The target is a bleomycin resistance protein from Halobacteriales, or possibly one domain of it.

Target sequence: MEWAPLTPELLVTDYQKSFSFYVETLDFTAEYTREDPLFAYLSVEGAQLMIEERTGSEWWVTSEINHPYGRGVNFQITVDAIDPYANRLKNDGYQLFKGIQEEWYQVDEGESGNRQFLIQDPDGYLLRFMEHIGTR

The binder is a helical miniprotein of 72 residues.

Starting sequence: NEARRSARRLFRTFLRMAAGAPPSIRAEFSEKQEKLFKKVLESGSEEDYRRFKALFRKFLRRAFEARRERRQ

In silico complex, binder last:
Amino acid sequence: MEWAPLTPELLVTDYQKSFSFYVETLDFTAEYTREDPLFAYLSVEGAQLMIEERTGSEWWVTSEINHPYGRGVNFQITVDAIDPYANRLKNDGYQLFKGIQEEWYQVDEGESGNRQFLIQDPDGYLLRFMEHIGTR
Amino acid sequence: NEARRSARRLFRTFLRMAAGAPPSIRAEFSEKQEKLFKKVLESGSEEDYRRFKALFRKFLRRAFEARRERRQ
Repeated sequence: MEWAPLTPELLVTDYQKSFSFYVETLDFTAEYTREDPLFAYLSVEGAQLMIEERTGSEWWVTSEINHPYGRGVNFQITVDAIDPYANRLKNDGYQLFKGIQEEWYQVDEGESGNRQFLIQDPDGYLLRFMEHIGTR
Repeated sequence: NEARRSARRLFRTFLRMAAGAPPSIRAEFSEKQEKLFKKVLESGSEEDYRRFKALFRKFLRRAFEARRERRQ
């Protein structure tokens, strides 16, 4: 696997719950893990992020953190097809933050299209799953 | 097939985590998880994959419970 030069690290309040959300429901690969604090480096289709158990001792917390976590940010995850991810979330009882939307926008001599949906993880971090659907 | 691909990915994760788990938890889950994994590979069915996933969830619960007890 080629390591991403930018990889978000997300503090999570219930590591087991977040691990299940990413690895079990969304089919992310846990590339490696650590303990003390609990930590996982996660990937899916080349997209990469980290989750880390919040202990209260983190040197990189800039201010008080309150639910929902990750305010003002979303993480776009480009995949080959979004429907399997949406279906897994639905089957496991999750509600999408925003349902599947198709958009077309001007490029060169035509239009480029994508489909996306948004889902919040257990702490509120906003994920945006997106697929390219081609040009026309 | 997608069920087989997902099972292979998750079983690799299981093996890594089981190796670091207490021996009693590893012994409780290893044969069972492998058996269900093989069923998913044979059938490719979503039903077998759901069973495989359900056991993995139970393993996670038990492994994390054991970790919390050791830290007390």

The site spans helices, strands and loops of the target. It includes many acidic residues, among them Glu24, Asp27, Glu31 and Glu45, along with hydrophobic Phe19 and Val23 and polar Thr33. None of these binders has been made or tested, so all structures and binding effects are predictions. Each design is compared with the parent, meaning the best design up to that point.

## Design 1: Lys53

Asparagine in place of Lys53, in the binder's third helix, is predicted to impair binding. The substitution removes a positive charge, but neither the starting design nor the variant settles reliably on the target, so no contact explains the result.

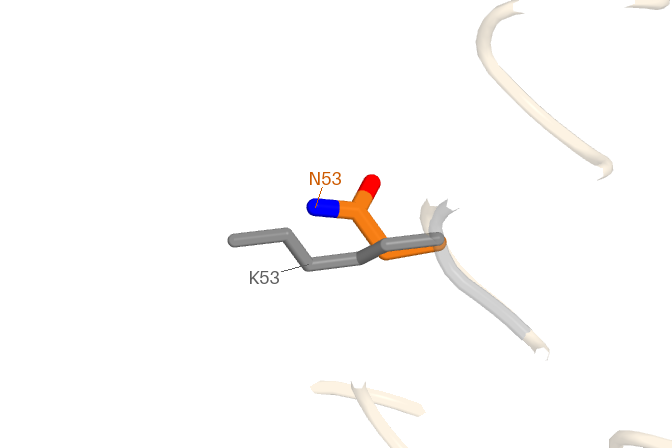
Asparagine in place of Lys53, with the parent overlaid on the variant's pose and no target residue near enough to draw; close-ups show the old side chain in gray, the new in orange and target residues in blue. Each close-up shows one of several predicted models, with close polar atoms joined by dashes; the discussion ignores those that don't recur across predictions.

## Design 2: Arg68

With histidine in place of Arg68, late in the third helix, the predicted effect is negative. Losing positive charge may be costly against an acidic surface, though the binder's placement remains too uncertain to tell.

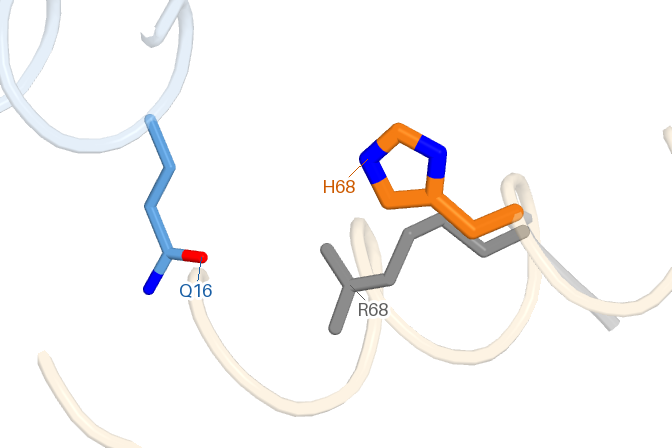
Histidine in place of Arg68, with target Gln16.

## Design 3: Phe64

Serine in place of Phe64, in the third helix, gives a poorer predicted binder. A large aromatic side chain becomes a small polar one, and there is still no dependable interface to interpret.

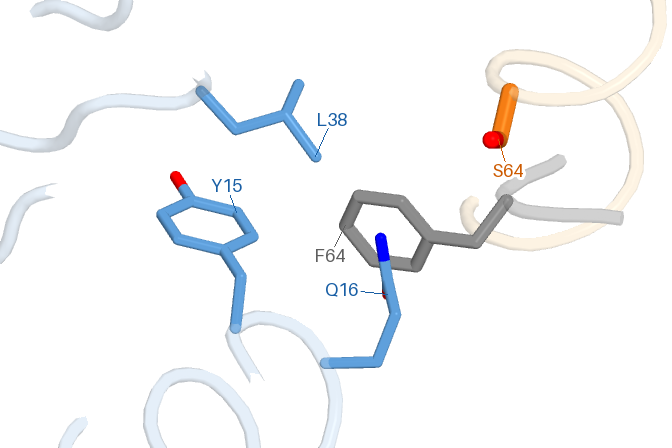
Serine in place of Phe64, with target Tyr15, Gln16 and Leu38.

## Design 4: Tyr49

Histidine in place of Tyr49, early in the third helix, is predicted to be harmless but brings no gain. One polar ring replaces another, the binding mode stays unresolved, and the parent is kept.

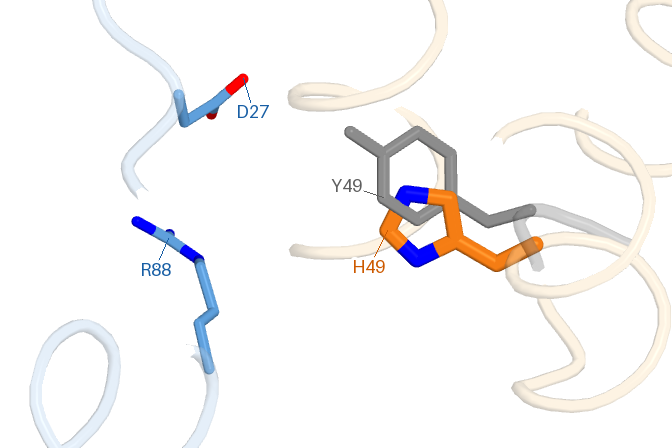
Histidine in place of Tyr49, with target Asp27 and Arg88.

## Design 5: Leu10

Glutamate in place of Leu10, in the first helix, is predicted to be harmful. Added negative charge could be repelled by the target, but without a trustworthy pose this is conjecture.

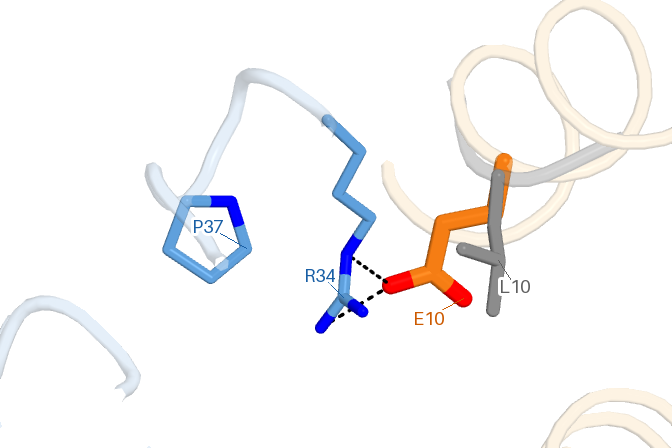
Glutamate in place of Leu10, with target Arg34 and Pro37 and the parent overlaid on the variant's pose.

## Design 6: Phe56

For tyrosine in place of Phe56, in the third helix, the predicted effect is negative. Only a hydroxyl is added, and neither model is certain enough to show why it matters.

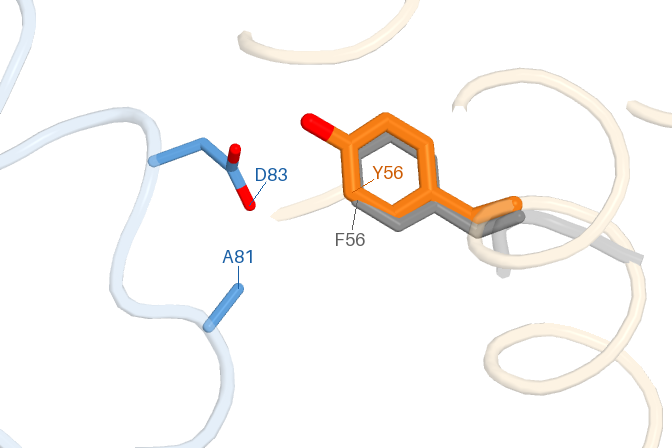
Tyrosine in place of Phe56, with target Ala81 and Asp83 and the parent overlaid on the variant's pose.

## Design 7: Gly20

Glutamine in place of Gly20, at the end of the first helix, is predicted to improve binding greatly. The binder now takes up a well-defined position, with Gln20 hydrogen bonding to target Thr33, including its backbone. Glycine has no side chain to reach this strand, whereas glutamine's amide can both donate and accept hydrogen bonds. Glutamine also favors a helix more than glycine does, which may contribute. This design becomes the parent.

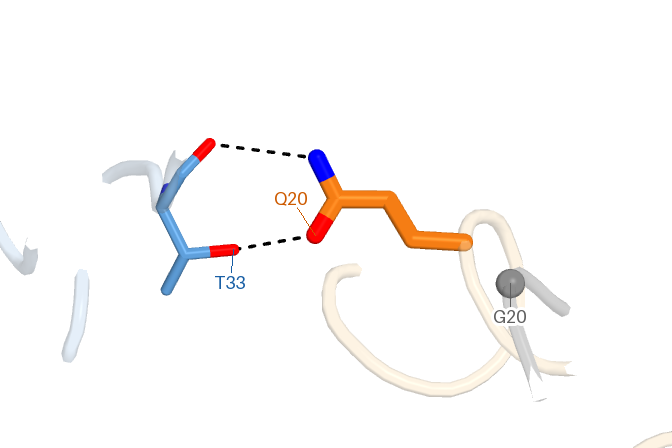
Glutamine in place of Gly20, with target Thr33.

## Design 8: Phe64

Leucine in place of Phe64 is predicted to impair binding. Phenylalanine rests against target Tyr15 and Gln16, and leucine keeps both while also reaching Leu38.

Elsewhere, binder Phe56 meets target Phe19 and binder Arg67 pairs with target Glu53. The first helix, however, loses Arg5's salt bridge to target Asp80, Arg12's contact with target Thr29 and Arg16's hydrogen bond to the backbone of target Glu31. Since serine also fared poorly here, position 64 may prefer an aromatic ring.

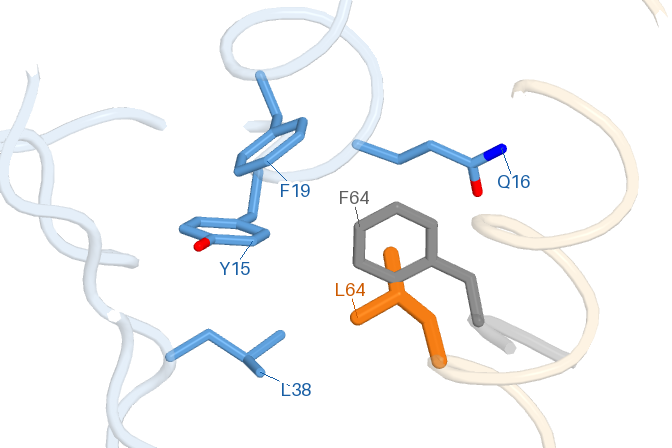
Leucine in place of Phe64, with target Tyr15, Gln16, Phe19 and Leu38.

## Design 9: Arg5

Glutamine in place of Arg5, early in the first helix, makes a far poorer predicted binder. The arginine forms salt bridges with Glu45 and Asp80 in the target's loops. Neutral glutamine cannot replace them, and the binder no longer docks convincingly, suggesting that this charge anchors the helix.

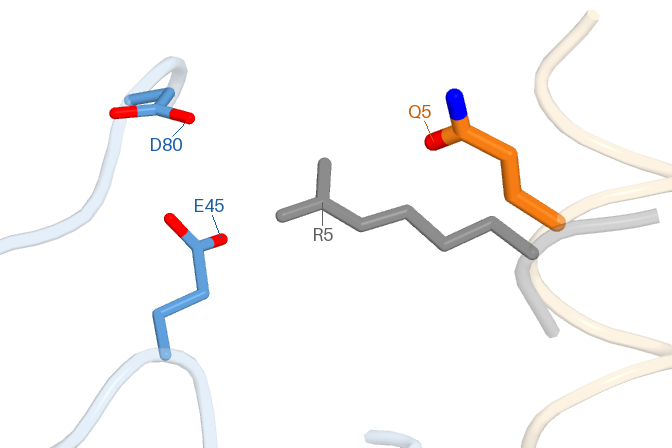
Glutamine in place of Arg5, with target Glu45 and Asp80.

## Design 10: Pro23

With glutamate in place of Pro23, at the start of the second helix, the predicted effect is negative. Neither residue touches the target consistently. Binder Glu2 gains a salt bridge to target Arg88, but binder Tyr49 loses its hydrogen bond to that arginine, and Gln20 loses its bond to the backbone of target Thr33. The rigid proline may help hold nearby Gln20 in position.

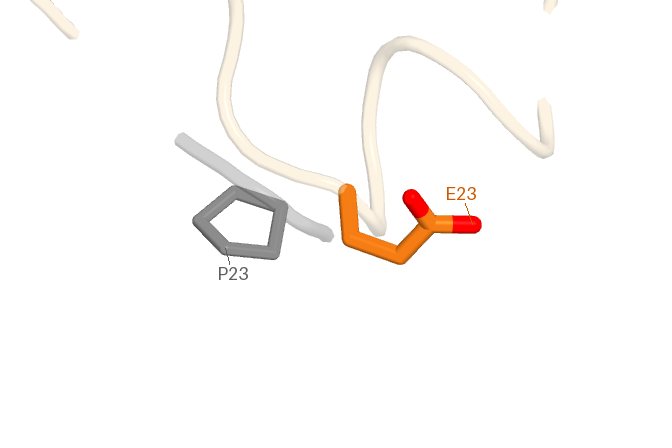
Glutamate in place of Pro23, with no target residue near enough to draw.

## Design 11: Arg9

Tyrosine in place of Arg9, in the first helix, is predicted to be very harmful. Arginine lies against target Asp27, forms a salt bridge with it and hydrogen bonds to target Tyr85. With tyrosine, the whole pose becomes uncertain. A stiff, neutral ring probably cannot stand in for a flexible, charged side chain here.

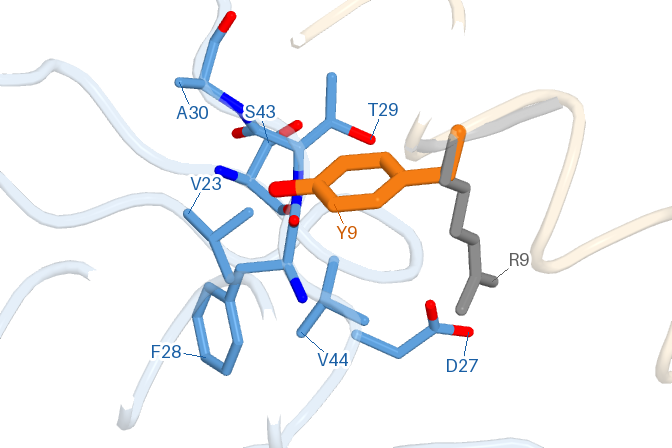
Tyrosine in place of Arg9, with the variant overlaid on the parent's pose and target residues including Asp27, Phe28, Thr29 and Val44.

## Design 12: Arg57

Tryptophan in place of Arg57, in the third helix, has a strongly negative predicted effect. Arginine lies along target Glu24 and pairs with its carboxylate. Tryptophan offers bulk without charge, and the binder loses its defined placement. Either the missing salt bridge or the large ring could be responsible.

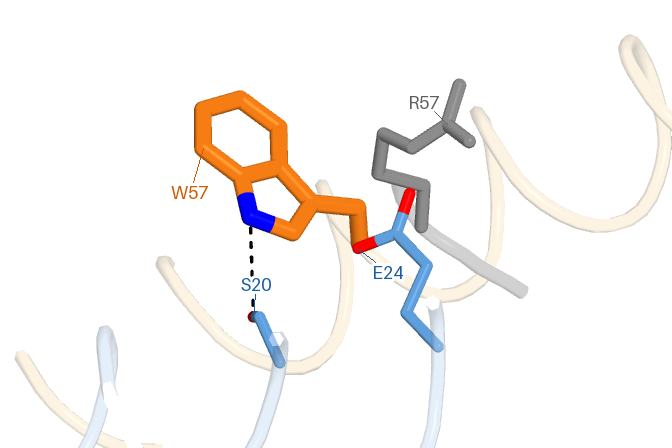
Tryptophan in place of Arg57, with target Ser20 and Glu24.

## Design 13: Phe64

Tyrosine in place of Phe64 is predicted to be helpful. The ring still sits against target Tyr15 and Gln16, and the contacts do not explain the gain. In fact, binder Arg5 loses its salt bridge to target Asp80, Arg9 loses its bridge to target Asp27, and Phe56 leaves target Val23. Tyrosine preserves the aromatic face that serine and leucine lack, and its hydroxyl may suit partly polar surroundings. This design is the new parent.

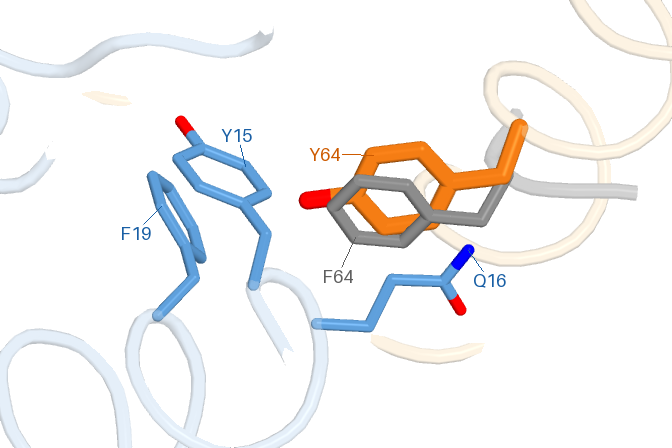
Tyrosine in place of Phe64, with target Tyr15, Gln16 and Phe19.

## Design 14: Leu10

Lysine in place of Leu10 leaves predicted binding about the same. Leucine only grazes target Val23, while lysine lies against target Glu24, hydrogen bonds to its backbone and forms a salt bridge with target Asp27. Binder Phe56 and Leu60 also gain contacts, with target Val23 and Glu24 respectively.

However, binder Lys53 loses its hold on Glu24, Tyr49 loses its bond to target Arg88, and binder Arg9 comes close to that same positive charge. The gains and losses appear to cancel, and the parent is kept.

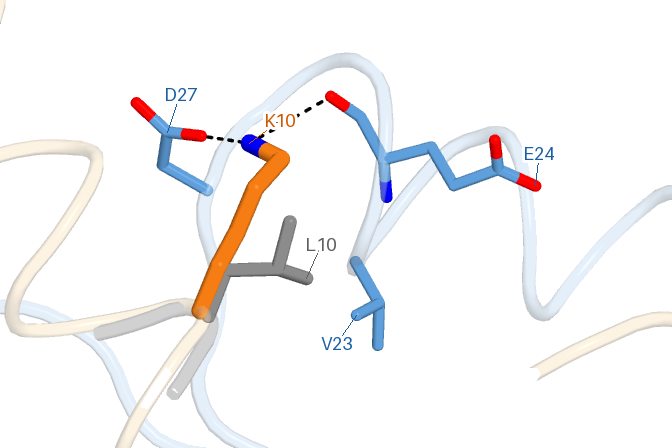
Lysine in place of Leu10, with target Val23, Glu24 and Asp27.

## Design 15: Arg61

Aspartate in place of Arg61, in the third helix, yields a much better predicted binder. Neither residue makes lasting contact with the target, and the only interface change is that binder Tyr64 leaves target Tyr15, so the contacts offer no explanation. One possibility is that aspartate eases charge repulsion within a helix rich in arginine and lysine. The substitution is carried forward.

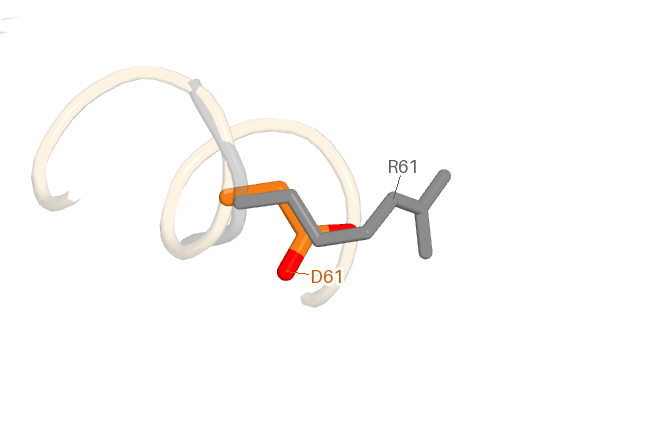
Aspartate in place of Arg61, with no target residue near enough to draw.

## Design 16: Lys53

Arginine in place of Lys53 is predicted to be harmless, with no clear benefit. Lysine lies against target Glu24 and hydrogen bonds to its backbone. Arginine keeps the packing but exchanges that bond for salt bridges to target Glu24 and Asp92, while binder Arg57 gains a hydrogen bond to target Ser20. Both side chains sit near the positive charge of target Arg88. Given the earlier result with asparagine, a long basic residue may be what matters. Lys53 stays.

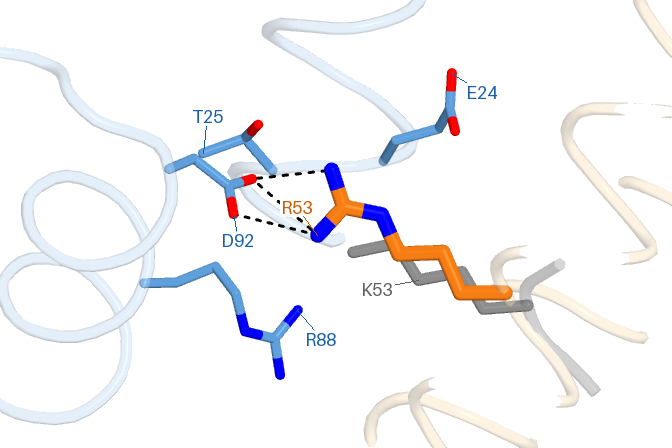
Arginine in place of Lys53, with target Glu24, Thr25, Arg88 and Asp92.

## Design 17: Leu10

With methionine in place of Leu10, the predicted effect is neutral. Leucine's light touch on target Val23 gives way to packing against target Glu24. As with lysine, reaching Glu24 from here seems to add little, and Leu10 is retained.

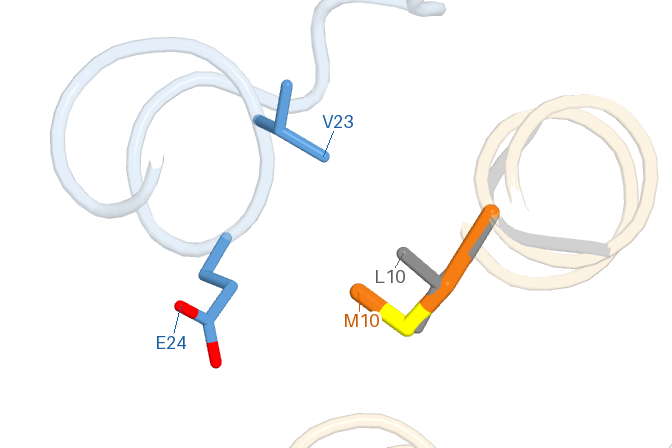
Methionine in place of Leu10, with target Val23 and Glu24.

## The best design and what the target favors

The best is design 15, which combines glutamine in place of Gly20, aspartate in place of Arg61 and tyrosine in place of Phe64. It is a far better predicted binder than the starting design, and its interface is modelled with confidence.

Final sequence: NEARRSARRLFRTFLRMAAQAPPSIRAEFSEKQEKLFKKVLESGSEEDYRRFKALFRKFLDRAYEARRERRQ

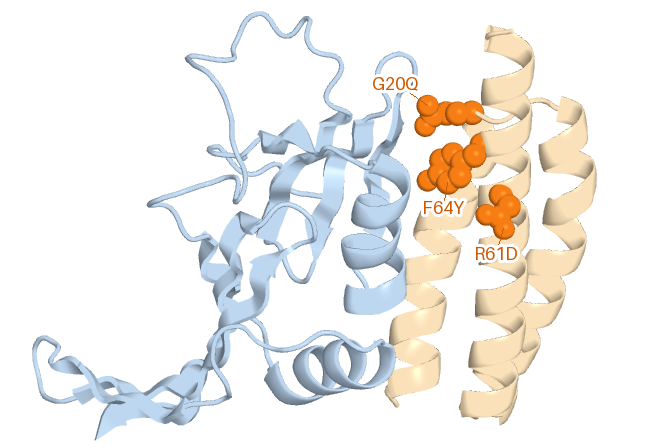
The final complex, with the target in pale blue, the binder in pale orange and side chains that differ from the start as orange spheres.

The predictions favor two binder helices that present long basic side chains to the target's acidic residues. On the first helix, Arg5 and Arg9 pair with target Glu45, and Arg9 also touches target Asp27 and bonds to Tyr85. On the third, Lys53 and Arg57 engage target Glu24. Binder Arg12 and Arg16 pair with target Glu31, and binder Arg67, Arg70 and Arg71 meet the acidic loop at target Glu35 and Asp36, although these arginines were never varied.

The models also favor glutamine at binder position 20, reaching the backbone of target Thr33, and an aromatic ring at 64, preferably tyrosine, against target Gln16. Binder Met17 and Leu60 cover target Phe19. Position 10 accepts leucine, lysine or methionine about equally. Away from the contacts, proline is preferred to glutamate at 23 and aspartate to arginine at 61, so more positive charge is not always better.

The substitutions that the predictions argue most strongly against are uncharged replacements for Arg5, Arg9 and Arg57. Serine or leucine at 64 also looks unfavorable. So do glutamate at 10, asparagine at 53, tyrosine at 56 and histidine at 68, though these were tried only before the binder had a defined pose.